User: The target is acylphosphatase from Bacteroidota: MSEKAVSITVYGKVQGVGFRYHTRKAAQRFGVNGFVKNQVNGTVYVEAEGDELAVDLFCEWCKKGPDWARVDRINICDAGVKDYSGFEIR

The starting antibody Fv, numbered sequentially along each chain: VH: QVQLVQSGAEVKKPGASVKVSCKGSGYTFTNAFIHWVRQAPGQRLEWIGEIDPQDGNTKYNQKFKGRVTLTVDISASTAYMELSSLRSEDTAVYYCARPNNKSARYGIAIWGQGTLVTVSS VL: DVVMTQSPLSLPVTPGEPASISCRSSQSLLNANGNRRLNWYLQKPGQSPQLLIYGGSNRASGVPDRFSGSGSGTDFTLKISRVEAEDVGVYYCMQRIQHPRTFGQGTKVEIK

Here is the predicted structure of the unmutated complex.
């Protein structure tokens, strides 16, 4: 099973809507590690690593986000794997 | 090509602090965590902590009770470990290390040469 | 903390003979995806540790095929099919399932 790592920037009405909490829950469900944080420009930034399928499913979740969010678009880039031990809110 | 080069040996008295540097080269410094691991003479390897150079986020082994501080200088591609309130039990070789950025499955794979810190009373 | 226990702690060997090192963890090292988060390292005298085996059984680049790893869950084994003089040193297992990362006590392999 090959591993994959991505960085994700989420644009839209995505701060103050529980995005980070639900992202961690999604990461735990799919079995990916990394972190999520709010950025000063109003976006949500995510790094995710794990098995390729797990990361792909997690990315699909990020395109929708939680019910209270409005995700206008996301930007997904390949990233280096850092060997995170869990998924954190930063 | 990918290389971690550490600062030289240190001799310290109990109660002092030491700051060991670890310069990374041959890769984009923010793409890999820097781990710190020590080994007292004749003892097992002991993980001290890790830092994400991208944002300075750290994790520490609780054993060090807030005596350790990990930092980075991104512009210098250098990580630092500062250990304060030194005791004779802190005499050890201190290593920085990083994951292999070609495969996450490796975990910690590339090690610096080590820095001997001697705490003598 | 995950406690890692190696046996034996000292392993004198005759060159050309096999060697086997056990590593046990206080909890499972399988992540949610079924990947084993267990590495083996060799520290030769006077050197930094070097990665031998990752993911329980995968040899790192440049590691001879006489080294093999096996096991799952909490019980892992490193085997050397025929020990050579260059294999002397201390072997450590390390778990990467959670923080803090923890190592076994080490197994000193030496020529008798």
């Amino acid at each position: 099973m090959s591993e994959k790592a991505v960085s994700i920037t989420v644009y839209g009405k995505v701060q103050g809507v529980g995005f980070r909490y639900h992202t961690r829950k999604a990461a735990q469900r799919f079995g990916v590690n990394g972190f999520v944080k709010n950025q000063v420009n109003g976006t949500v930034y995510v790094e995710a690593e794990g098995d390729e399928l797990a990361v792909d499913l997690f990315c699909e979740w990020c395109k929708k986000g939680p019910d209270w969010a409005r995700v206008d678009r996301i930007n997904i880039c390949d990233a280096g794997v850092k060997d995170y031990s869990g998924f954190e809110i930063r | 090509q990918v290389q971690l080069v550490q600062s030289g040996a240190e001799v310290k008295k109990p109660g002092a602090s030491v700051k060991v540097s670890c310069k990374g080269s041959g890769y984009t410094f923010t793409n890999a965590f820097i781990h710190w691991v020590r080994q007292a003479p004749g003892q097992r390897l002991e993980w001290i902590g890790e830092i994400d150079p991208q944002d300075g986020n750290t994790k520490y082994n609780q054993k060090f009770k807030g005596r350790v501080t990990l930092t980075v200088d991104i512009s210098a591609s250098t990580a630092y470990m500062e250990l304060s309130s030194l005791r004779s039990e802190d005499t050890a070789v201190y290593y920085c290390a990083r994951p292999n950025n070609k495969s996450a499955r490796y975990g910690i794979a590339i090690w610096g040469q080590g820095t001997l810190v001697t705490v003598s009373s | 903390d995950v406690v890692m226990t190696q046996s034996p702690l000292s392993l004198p060997v005759t060159p050309g003979e096999p060697a086997s090192i056990s590593c046990r963890s206080s909890q499972s090292l399988l992540n949610a995806n079924g990947n084993r988060r267990l590495n083996w390292y060799l520290q030769k005298p006077g050197q930094s540790p070097q990665l031998l085996i990752y993911g329980g059984s995968n040899r790192a680049s440049g590691v001879p095929d006489r080294f093999s790893g096996s096991g799952s869950g909490t019980d892992f084994t490193l085997k050397i099919s025929r020990v050579e003089a260059e294999d002397v040193g201390v072997y450590y297992c390390m778990q990467r399932i959670q923080h803090p990362r923890t190592f076994g006590q080490g197994t000193k392999v030496e020529i008798k």

All structures and changes in binding here are computed, not measured.

Heavy T30L, Q54N and N57S: good idea or bad idea for binding?

Advisor: Bad idea; predicted binding drops. Neither this mutant nor the start has a reliable placement on the target, so contacts cannot explain why. The start remains the working design.

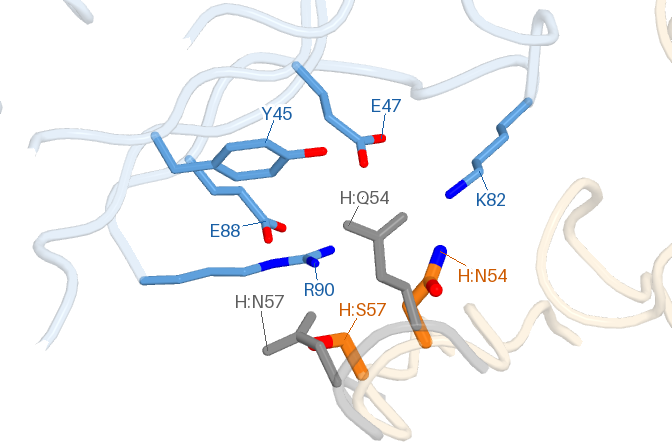
Heavy N57S and Q54N (old side chains gray, new orange) with target Y45, E47, K82, E88 and R90 (blue). These views use one predicted model apiece and draw its polar contacts as dashes; the text counts only contacts that most of the models share.

User: Is heavy S103N predicted to improve on the working design?

Advisor: No, it comes out roughly equal and is not kept. The binding position is still uncertain.

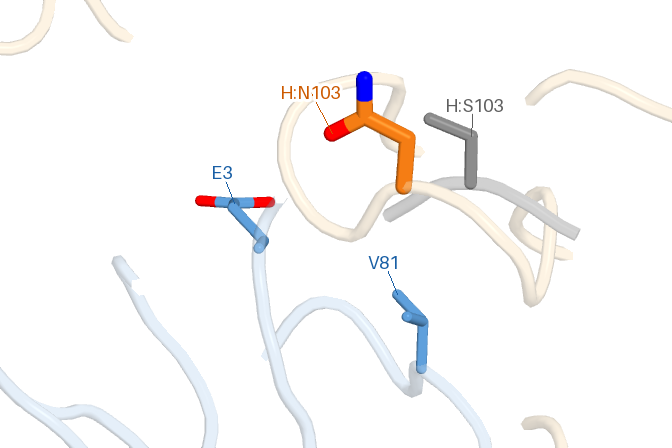
Heavy S103N with target E3 and V81.

User: Before I order heavy D52E and N57Y with light N31D, do they hurt binding?

Advisor: No, they are predicted to help, and this becomes the working design. A credible complex now appears: heavy E52 forms a salt bridge with target R90, while heavy Y57 lies against R90 and hydrogen-bonds to target E88. Glutamate's extra reach and tyrosine's broad ring plausibly suit that arginine. Light D31 makes no consistent contact, though the three edits' shares cannot be separated here.

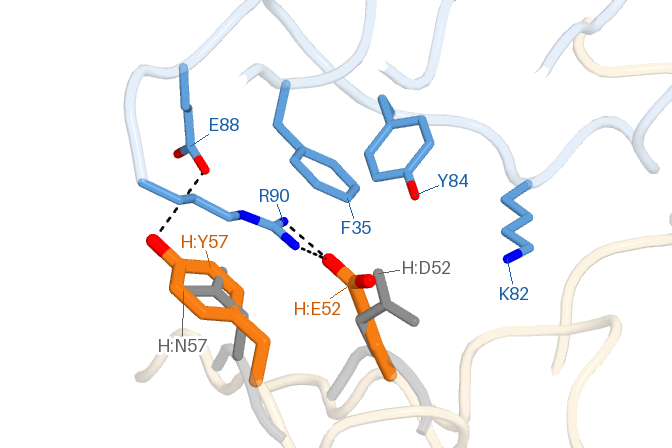
Heavy D52E and N57Y with target F35, K82, Y84, E88 and R90.

User: Would a mutant with heavy F33P, Y57N and R105P bind better or worse?

Advisor: Far worse in the prediction, with no dependable placement, so it is dropped. In the working design, heavy F33 rests against target K82 and Y84, heavy Y57 engages target E88 and R90, and heavy R105 pairs with target E3 and D51. Removing both aromatic rings and the charge probably costs those contacts, and the prolines may distort the loops.

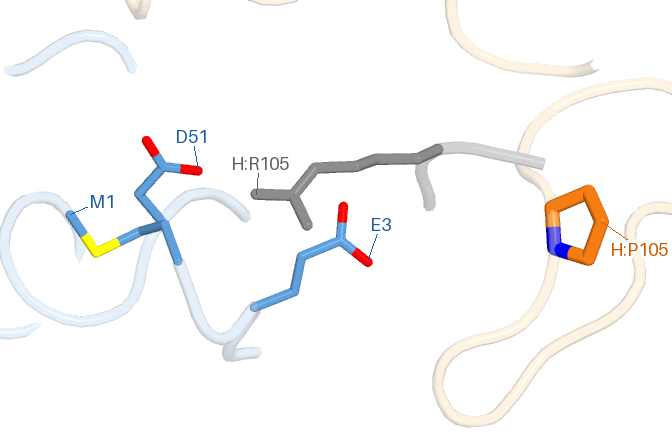
Heavy R105P, overlaid on the earlier pose, with target M1, E3 and D51.

User: Heavy N31S with light R96H: good idea or bad?

Advisor: Good idea; predicted affinity rises, and both edits carry forward. Light 96 trades a salt bridge with target D83 for a hydrogen bond and close packing, while heavy 31 stays marginal, grazing target K82. Light N33 gains a hydrogen bond to the target D51 backbone, and light H99 loses one to target S85. The compact histidine may fit better, but this pair does not isolate it.

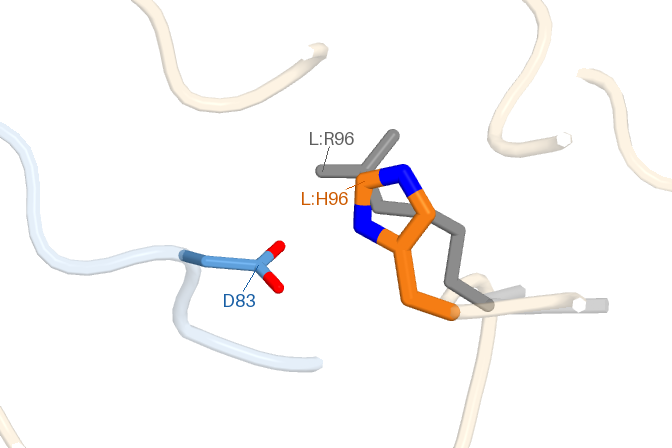
Light R96H with target D83.

User: Are heavy K59R and S103G with light N33I an improvement?

Advisor: No, a large predicted step backward, so they are discarded. Beforehand, heavy K59 pairs with target E88, heavy S103 hydrogen-bonds to target E3, and light N33 bonds to the target backbone at G31 and D51. Isoleucine's side chain cannot make such bonds, which may contribute, but the mutant's placement is too uncertain to tell.

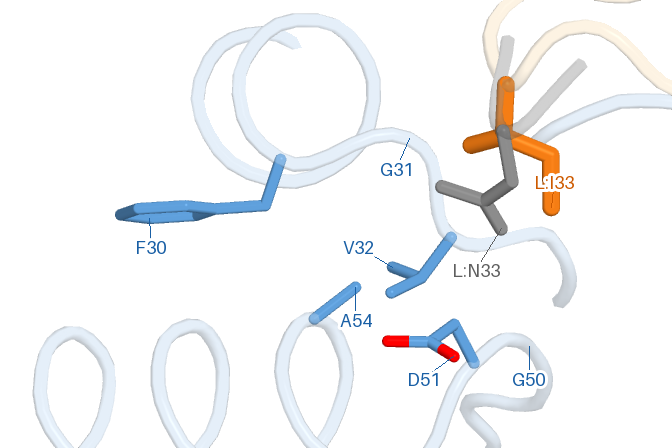
Light N33I with target F30, G31, G50 and D51.

User: Does heavy T30D with light A32Q hurt binding?

Advisor: Yes, modelled binding suffers, and neither edit stays. Light Q32 keeps alanine's contact with target G31 and adds hydrogen bonds to the Q28 and G31 backbone, while light H99 regains its bond to target S85. However, heavy R105 and light N33 lose their bonds to the target backbone at M1 and D51, respectively, and heavy 30 stops brushing target K82. The losses may outweigh the gains.

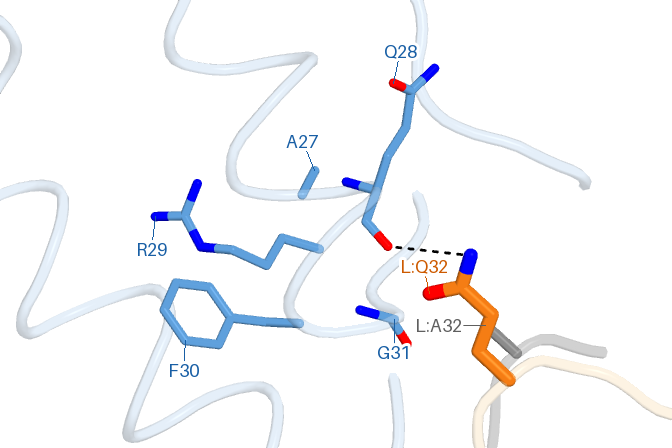
Light A32Q with target A27 through G31.

User: Would heavy S103N bind better or worse on the present working design?

Advisor: Neither; predicted binding is about the same, and serine stays. Its hydrogen bond to target E3 gives way to a glancing contact, suggesting that this bond contributes little.

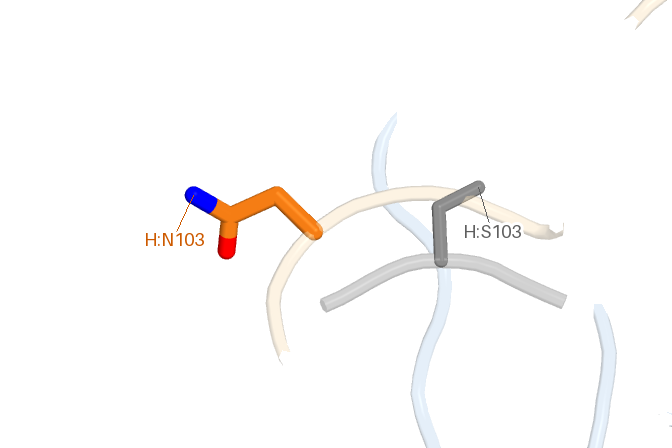
Heavy S103N, with the old binder overlaid on the new pose and no target residue near enough to draw.

User: Heavy F33Y and A104D: good idea or bad?

Advisor: Bad idea; computed binding falls steeply, no convincing complex remains, and both are dropped. The added hydroxyl may crowd the place where heavy F33 meets target K82 and Y84. Heavy A104 bonds through its backbone to target E3, so aspartate there could be repelled. Either edit could be responsible.

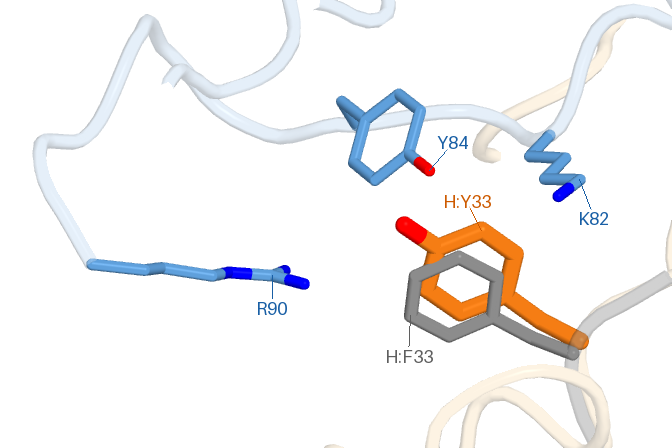
Heavy F33Y, overlaid on the earlier pose, with target K82, Y84 and R90.

User: Is heavy S31G an improvement?

Advisor: No, it is predicted to be roughly equal, so serine stays. Both residues only skim target K82, consistent with a minor role for this side chain.

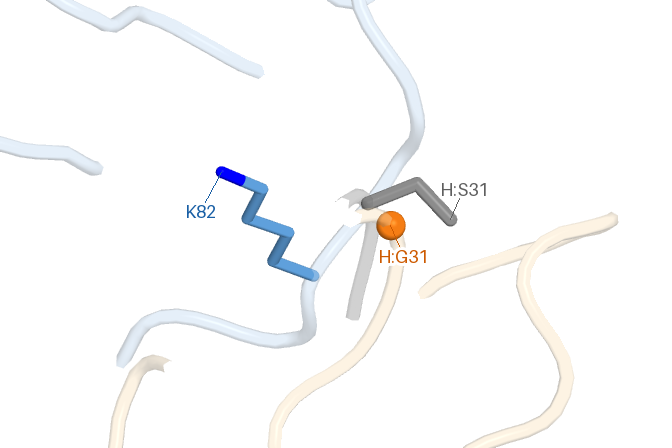
Heavy S31G with target K82.

User: Before I order heavy I108M with light A32K and R101N, do they hurt?

Advisor: Yes, predicted binding suffers badly, so the working design stands. Light R101 holds target D83 through a salt bridge and a bond to its backbone, light A32 sits against target G31, and heavy I108 only grazes D83. Losing the arginine or forcing in a long lysine could explain the fall, but the mutant has no trustworthy placement to inspect.

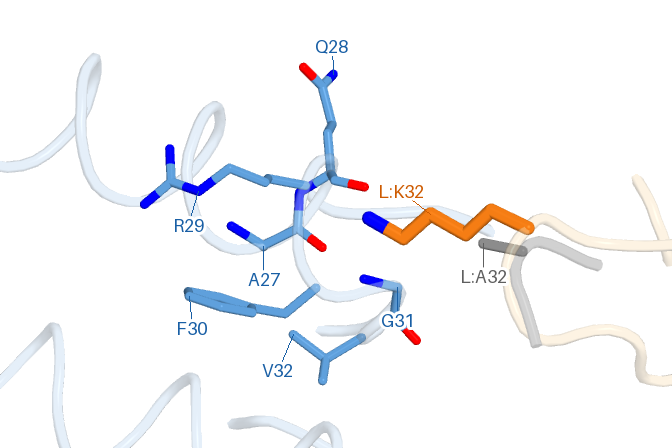
Light A32K, overlaid on the earlier pose, with target A27 through V32.

User: Would heavy E52N with light H99R bind better or worse?

Advisor: Worse, as modelled, and neither is kept. Heavy N52 avoids the like charge of target E47 but gives up glutamate's salt bridge to target R90 and hydrogen bond to Y84. Light 99 goes from resting on target S85 to hydrogen-bonding with it and the D83 backbone. That apparently cannot compensate, especially as heavy K59 loses target E88 and light N33 and N35 lose their bonds to target D51.

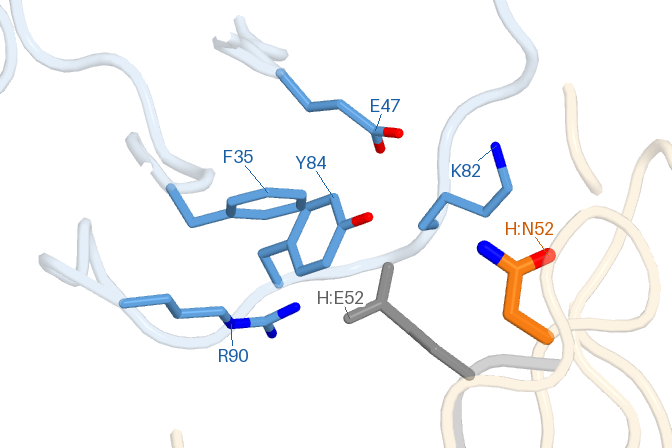
Heavy E52N with target E47, K82, Y84 and R90.

User: Light H99T: good idea or bad?

Advisor: Good idea; predicted affinity rises, and the edit joins the working design. Histidine lies against target S85, whereas threonine hardly reaches it. The contacts do not explain the gain.

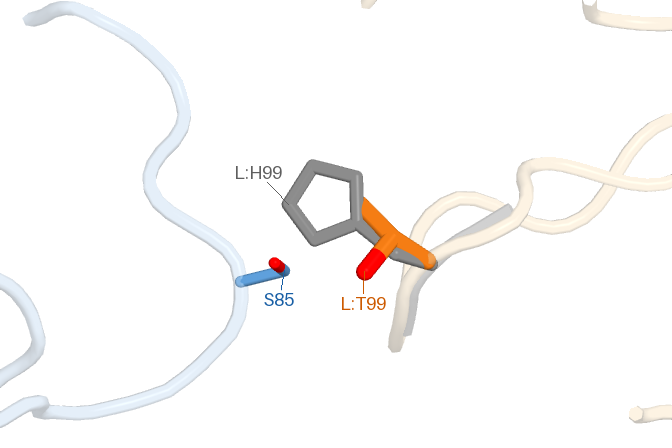
Light H99T with target S85.

User: Is light H96R, restoring the original residue, an improvement?

Advisor: No, a predicted step backward, so histidine stays. Arginine recovers the salt bridge to target D83 in place of histidine's hydrogen bond and packing. Light A32 and N33 lose contacts with target G31, and N33 its bond to target D51, although N33 picks up the target F30 backbone and heavy A104 meets target V81. This single edit supports histidine's value, perhaps because the longer arginine displaces the neighboring light loop.

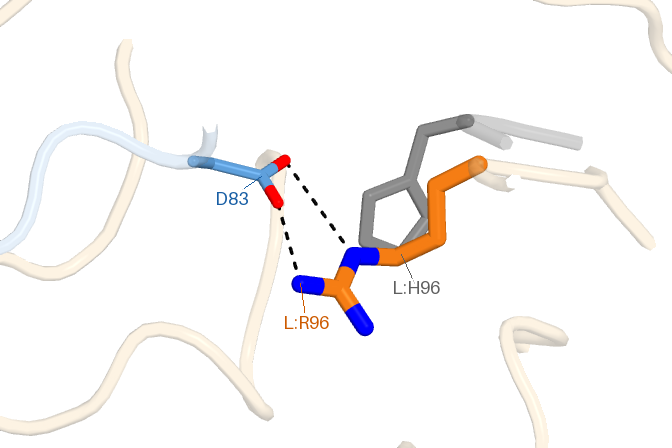
Light H96R with target D83.

User: Does heavy Y57Q hurt binding?

Advisor: Yes, computed binding suffers, and tyrosine stays. Glutamine still lies against target R90 but lacks the hydrogen bond to target E88. Tyrosine seems to offer both a packing surface and the reach to that carboxylate.

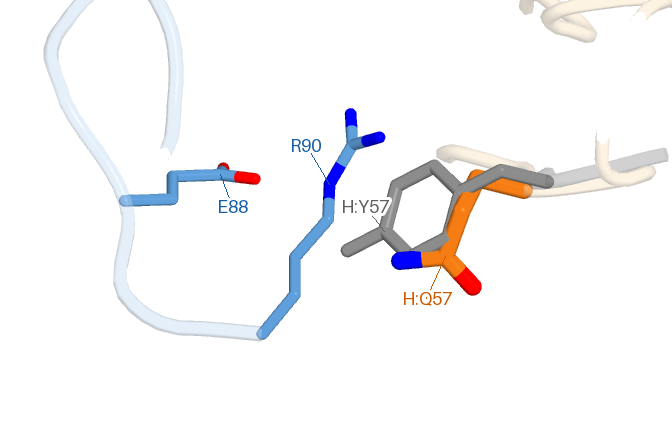
Heavy Y57Q with target E88 and R90.

User: Would heavy F33R with heavy N101H bind better or worse?

Advisor: Far worse by prediction, so both are rejected. Heavy R33 still meets target Y84, but replaces phenylalanine's packing against target K82 with hydrogen bonds to the K82 and D83 backbone. Heavy E52 loses its salt bridge to K82 and its bond to Y84, and heavy 101 loses a faint contact with target V81. Arginine may disturb the charge pairing around heavy E52, though its effect is not isolated.

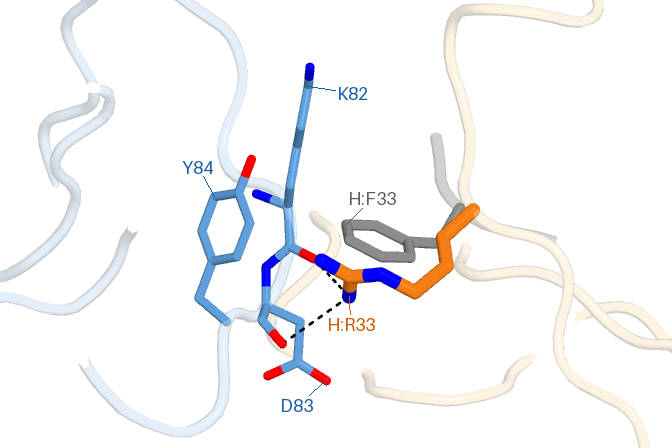
Heavy F33R with target K82, D83 and Y84.

User: Which design is best overall, and what does this target want?

Advisor: The best carries heavy N31S, D52E and N57Y with light N31D, R96H and H99T. It is predicted to bind far better than the start, with moderate confidence in the interface.

Its sequence: VH: QVQLVQSGAEVKKPGASVKVSCKGSGYTFTSAFIHWVRQAPGQRLEWIGEIEPQDGYTKYNQKFKGRVTLTVDISASTAYMELSSLRSEDTAVYYCARPNNKSARYGIAIWGQGTLVTVSS VL: DVVMTQSPLSLPVTPGEPASISCRSSQSLLDANGNRRLNWYLQKPGQSPQLLIYGGSNRASGVPDRFSGSGSGTDFTLKISRVEAEDVGVYYCMQHIQTPRTFGQGTKVEIK

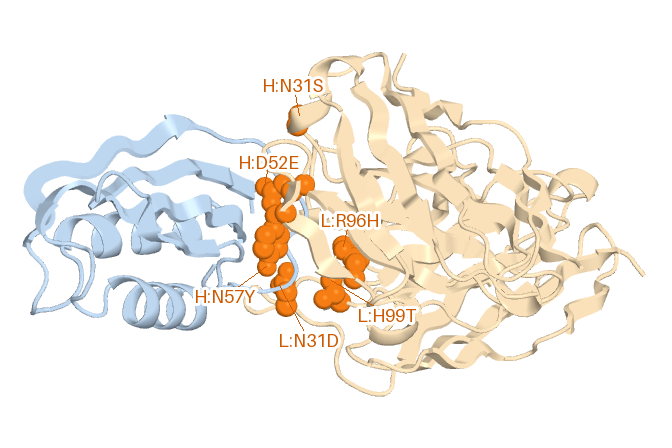
The final complex, with the target pale blue, the binder pale orange and side chains that differ from the start as orange spheres.

On the heavy chain, the predictions favor aromatic rings beside complementary charges: F33 against target K82 and Y84, E52 pairing with target K82 and R90, Y57 spanning target E88 and R90, and K59 pairing with E88. Small heavy A104 and basic heavy R105 meet target E3, with R105 also bridging to target D51.

On the light chain, they favor R37, H96 and R101 around target D83, small A32 and polar N33 and N35 at the patch formed by target G31 and D51, and threonine over histidine at 99. Single edits directly support heavy Y57, light H96 and light T99; the rest is inferred from contacts and combined edits.

The predictions disfavor glutamine at heavy 57 and arginine at light 96. Less certainly, they argue against prolines in the contact loops, replacing heavy F33, an acid at heavy 104, bulk at light 32, and removing paired charges. An added hydrogen bond or salt bridge is no assurance of better predicted binding when neighboring contacts are lost.